Substitutions in a minibinder against a DMP19 family protein

The target is a DMP19 family protein from Bacteroidota, possibly a single domain of it.

Target sequence: MNLRNKIVEKEDIESLFSLNDNSDFSIALYEILVNRNEKKPNSLNEIELNLFLCMHLENAGQADSILTFLQEWFPQQNEKVIKSLNEIGATKSSKIIKKAIELLPENGSWFYESSDENSEKLMKKLDSEFSNYPDGSMRDLYRKYAEKHRIEL

Starting binder: MSEEKRKRIVRIIRRIAKLQEKKRNDGDEYTEFVLRGYLSYLKRNYSEEDIEEALAEYLALRS

Every structure here is predicted, and every outcome is computed from those structures rather than measured.

The first variant is V34I+R36K+Y38F, all in the binder's second helix. Binder V34 rests on target N59, A63 and W73, R36 reaches target V34, N35 and E38, and Y38 hydrogen-bonds to target D64, T68 and E72. The variant comes out ahead in the prediction and becomes the baseline. I34 adds target A60 and D64, K36 pairs with target E31, and F38 keeps the tyrosine's packing against target T68 and W73. The hydroxyl seems dispensable, though no single substitution can take the credit.

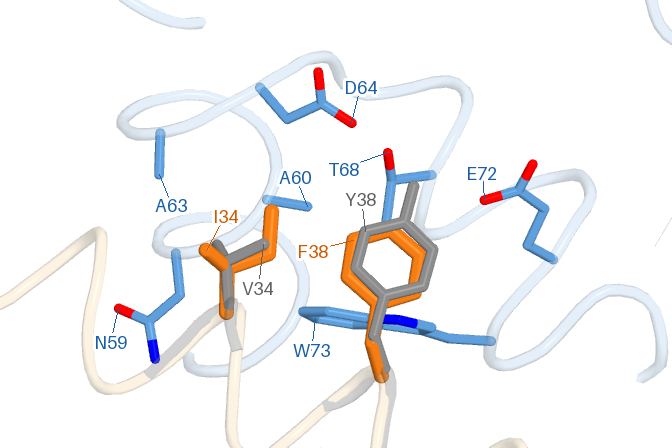
V34I and Y38F near target A63, T68 and W73, with old side chains gray, new ones orange and target residues blue. Only one of the repeated predictions is pictured each time, with dashes for its possible hydrogen bonds; the discussion ignores those that don't recur across predictions.

F33V+Y41D changes two aromatics: binder F33 lies against target I27, Y30, E31 and N59, and Y41 against target E72 and W73. The prediction puts this far behind, with no reliable placement of the binder. An aspartate facing an acidic and aromatic patch is a plausible cause.

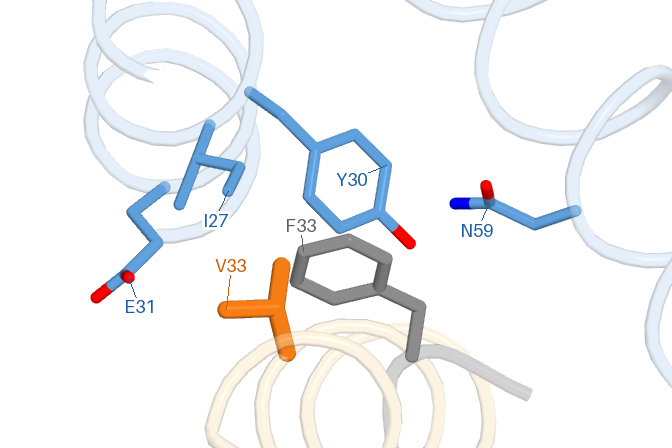
F33V beside target I27, Y30, E31 and N59.

In L19I+Y30T, the first-helix leucine only grazes target A63, while binder Y30 hydrogen-bonds to target E58, Y133 and R139. This variant comes out far behind and finds no settled position. Threonine is probably too short to reach the tyrosine's partners.

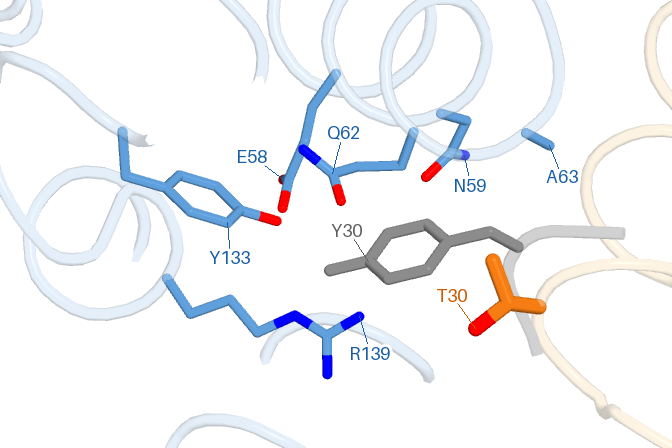
Y30T overlaid on the baseline pose, near target E58, Y133 and R139.

R8W+Y30S+F33L replaces the same binder Y30 and F33, plus R8, which hydrogen-bonds to the backbone of target Q71. It falls far behind, and the predicted complex is uncertain. A short side chain at binder position 30 is again suspect, although the other substitutions could contribute.

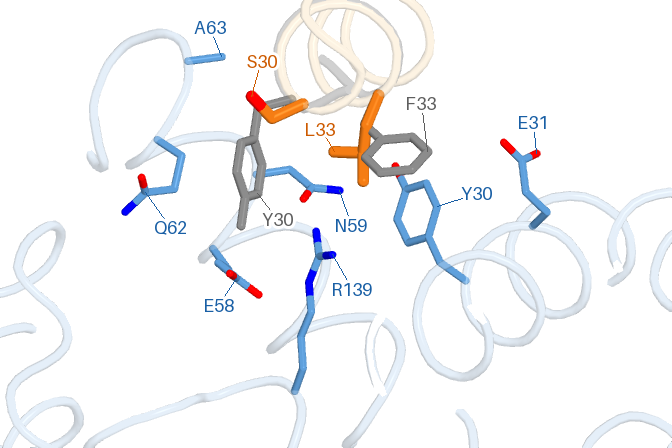
Y30S and F33L overlaid on the baseline pose, near target Y30, E31, E58 and N59.

Next is E29D+F33S+Y41V. Binder E29 forms a salt bridge with target R139, F33 covers the patch around target I27, and Y41 leans on target E72 and W73. The variant comes out ahead and is the new baseline. The binder shifts: D29 pairs with target R4, S33 hydrogen-bonds to target E31, and V41 sits on target W73 and F74. Binder Y30 loses target E58 and gains a hydrogen bond to N59. Smaller side chains may let the helix settle differently.

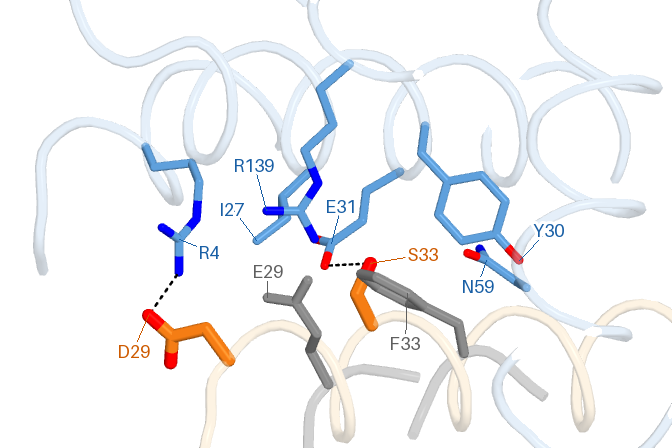
F33S and E29D among target R4, I27, E31 and R139.

S33I+K43H alters the serine bonded to target E31 and a lysine that brushes target E38. The result is far behind, without a dependable binding position. Isoleucine cannot make the serine's hydrogen bond and may crowd the shifted helix.

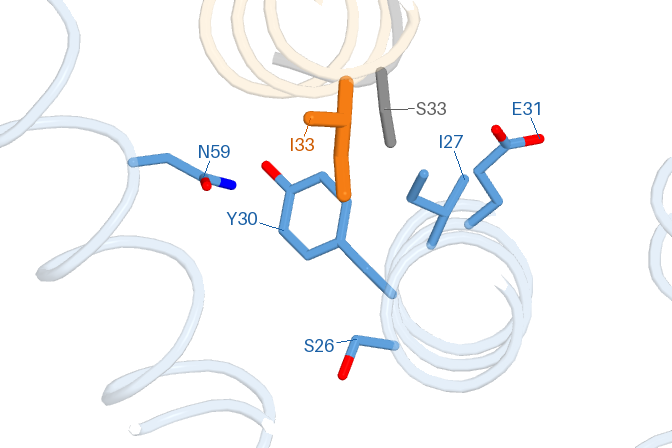
S33I beside target I27, Y30 and E31.

With K36L+Y46F, the lysine being replaced pairs with target E31 and hydrogen-bonds to target N35, while the loop tyrosine hardly reaches target E72. This lands far behind in the prediction. L36 retains only packing against target E31, and F46 has no consistent partner. Losing polar groups at a polar surface likely costs more than binder S40 recovers by bonding to target E38.

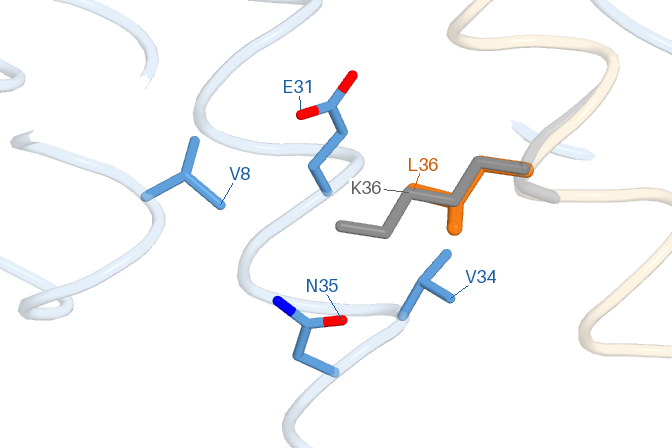
K36L near target E31, V34 and N35.

S33R+F38L+V41L changes the serine at target E31, the phenylalanine on target A63, T68 and W73, and the valine on target W73 and F74. It comes out far behind, and the binder cannot be placed with confidence. Arginine may be too bulky for the serine's space, but the leucines confound that reading.

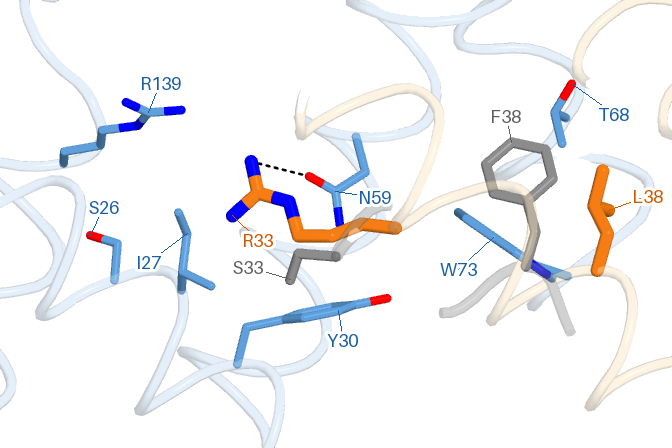
S33R and F38L with target I27, Y30, T68 and W73.

S33Y+I34V again replaces the serine at target E31, along with the isoleucine on target N59 and A63. The prediction places it far behind. Y33 takes up much the same patch as the original phenylalanine, and binder Y30 regains target E58 and Y133, but D29 loses target R4. The ring seems to pull the helix toward its earlier, less favored arrangement.

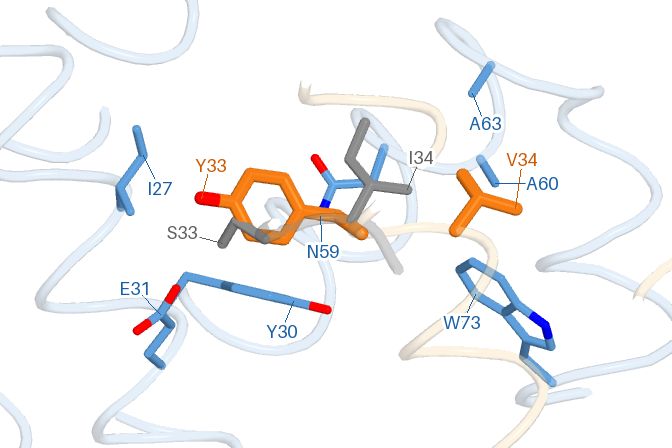
S33Y and I34V near target I27, Y30, N59 and A63.

In Y30W+K36Q+F38L, the tyrosine starts out touching target N59, the lysine target E31 and N35, and the phenylalanine target A63, T68 and W73. The variant comes out about level, so the baseline stays. W30 keeps the bond to target N59 and spreads over E58, Q62 and R139. Q36 preserves the bond to target N35, while L38 touches only target W73. Gains and losses may cancel, and position 36 apparently can do without a charge.

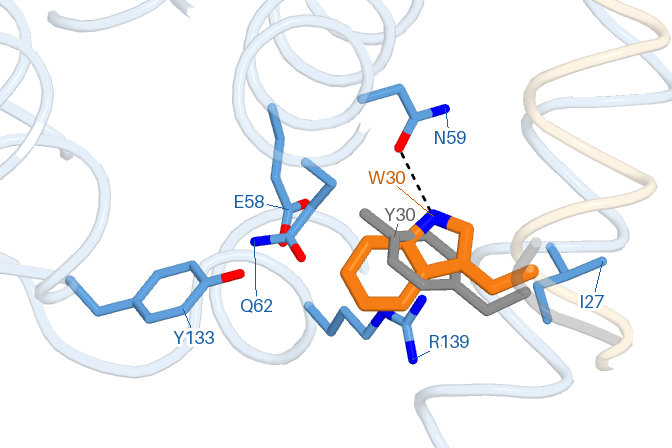
Y30W among target E58, N59, Q62 and R139.

G37Y+K43I+Y46H involves binder residues with only glancing contacts: G37 with target Y30 and H56, K43 with target E38, and Y46 with target E72. It ends far behind, with no convincing complex. Those light contacts explain little, though there may be no room for a ring where the glycine faces the target.

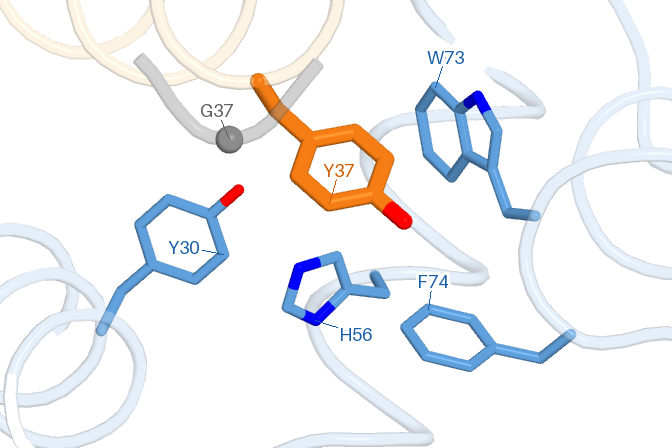
G37Y beside target Y30, H56, W73 and F74.

I12V+Y30W changes an isoleucine resting on target E72 and the tyrosine bonded to target N59. The prediction is essentially unchanged, and neither substitution is kept. V12 withdraws to the edge of target E72 and W73, while W30 again covers target E58, Q62 and R139. A broader aromatic surface here brings no evident net benefit.

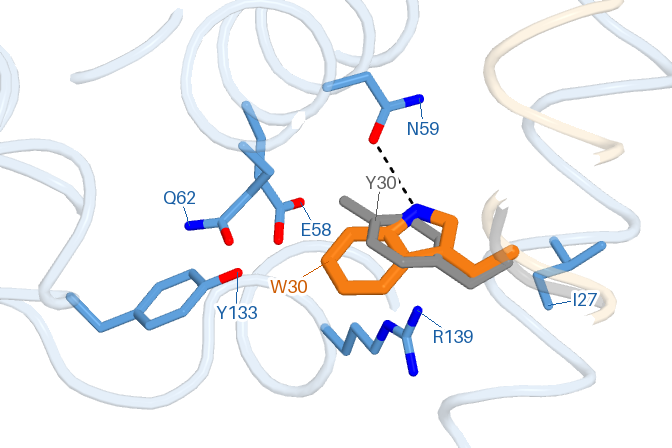
Y30W with target E58, N59, Q62 and R139.

E4I+Y30R replaces a first-helix glutamate with no regular target partner and the same tyrosine at target N59. This variant comes out far ahead and becomes the baseline. R30 keeps the bond to target N59 and forms a salt bridge with E58, despite lying near the positive target R139. I4 only skims target W110 and E113, but binder K7 and R8 now lie against W110, and R8 pairs with target E72. The new salt bridges may help, as may removing an acid near target E113; the two substitutions cannot be separated.

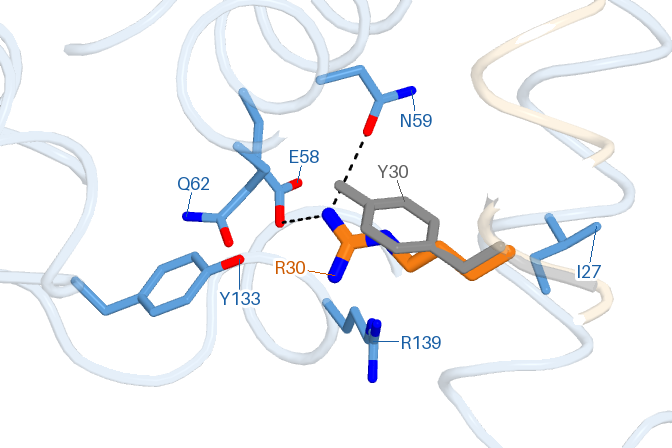
Y30R near target E58, N59 and R139.

R15D+R30Y changes the arginines paired with target D64 and E58, respectively. It comes out far behind. D15 sits near the like charges of target D64 and E72, the tyrosine makes no contact with target E58, and binder K7 and R8 leave target W110. Repulsion is a likely contributor, so this does not measure the worth of R30 alone.

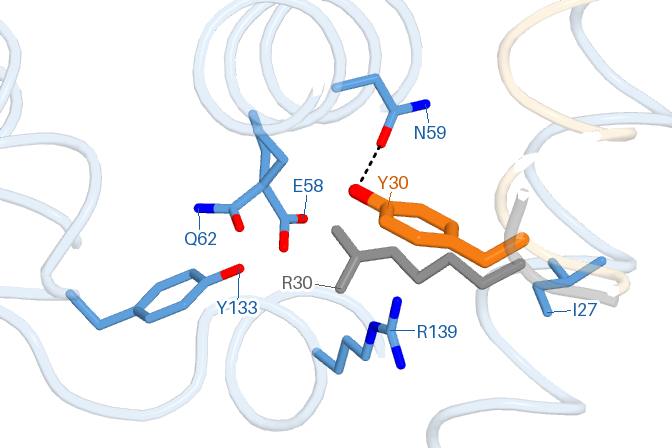
R30Y beside target E58, N59 and Q62.

The next variant is R8K+R11E+D29P. Binder R8 touches target E72 and W110; R11 pairs with target D64, hydrogen-bonds to T68 and Y112, and lies on W110; D29 pairs with target R4. The prediction leaves it far behind. K8 and P29 still pack but form no salt bridges, and E11 keeps only target W110. Reversing a charge beside target D64 probably hurts, and proline may also strain the helix.

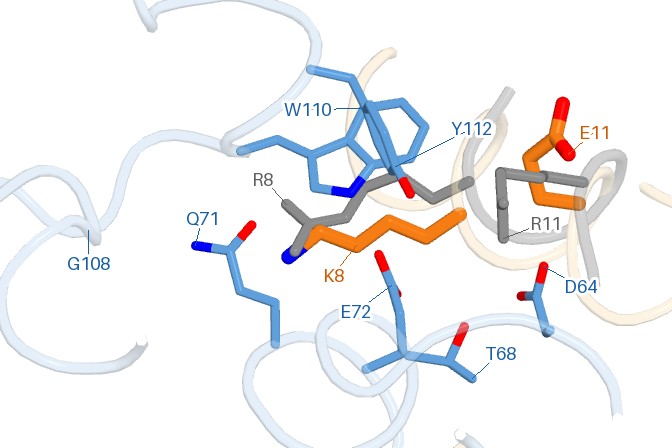
R8K and R11E among target D64, E72, W110 and Y112.

R11K+I12L+F38V is chemically milder. Binder R11 holds that polar network, I12 rests on target E72, and F38 spans target A60, A63, D64 and W73. This too comes out far behind. K11 packs against target E72 and W110 without the arginine's bonds, L12 makes only faint contact, and V38 reaches just target W73. Charge alone may not replace arginine's branched hydrogen-bonding group, and valine probably underfills the phenylalanine's site.

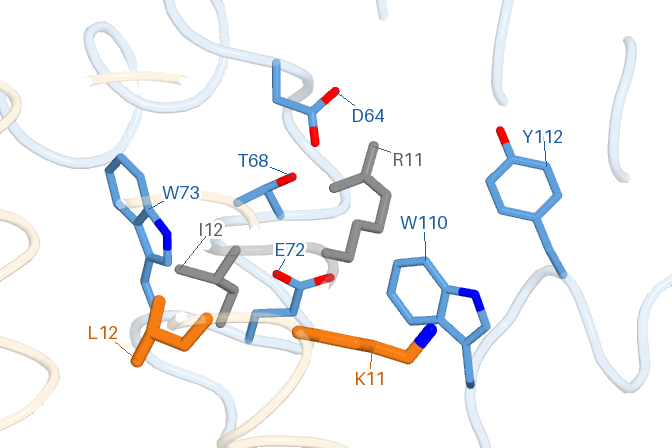
R11K and I12L near target D64, T68, E72 and W110.

In S33R+R44P+N45Q, the serine bonds to target E31, the arginine lies on target F74, and the asparagine bonds to the backbone of target E72 and W73. The variant trails far behind and has no trustworthy placement. Bulk at position 33 and a helix-disrupting proline are both plausible causes.

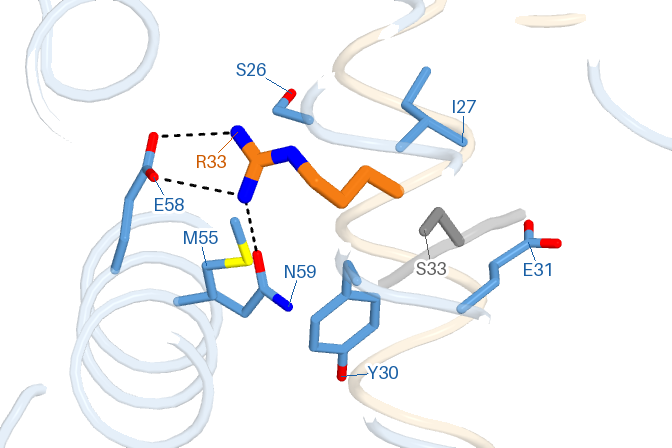
S33R near target I27, Y30, E31 and N59.

The best design overall is the E4I+Y30R variant, which also carries E29D, F33S, V34I, R36K, Y38F and Y41V. It comes out far ahead of the start, with a confidently predicted interface.

Final binder: MSEIKRKRIVRIIRRIAKLQEKKRNDGDDRTESILKGFLSVLKRNYSEEDIEEALAEYLALRS

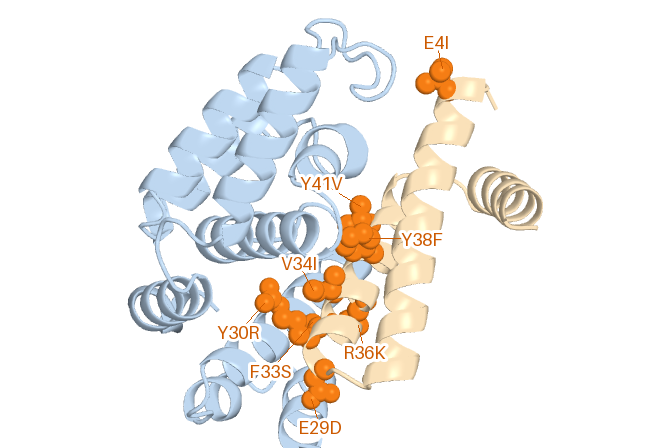
The whole final complex, target pale blue and binder pale orange, with side chains changed from the start as orange spheres.

On the binder's first helix, the predictions favor positive side chains facing the target's acids: R8 at E72, R11 and R15 at D64, and K7 at E113, with K7, R8 and R11 also lying against target W110. On the second helix, they favor aspartate at 29 for target R4, arginine at 30 for target E58 and N59, a small serine at 33 for target E31, and a long polar residue at 36 for target E31 and N35. Nonpolar side chains fill out the interface: I34 on target N59, F38 against target A60, A63 and W73, and V41 on target W73 and F74.

The predictions disfavor variants with acids at binder positions 11, 15 or 41, short side chains at 30, larger replacements for S33 or G37, leucine at 36, valine at 38, or proline in the second helix. Every variant combines substitutions, so each of these preferences remains an inference.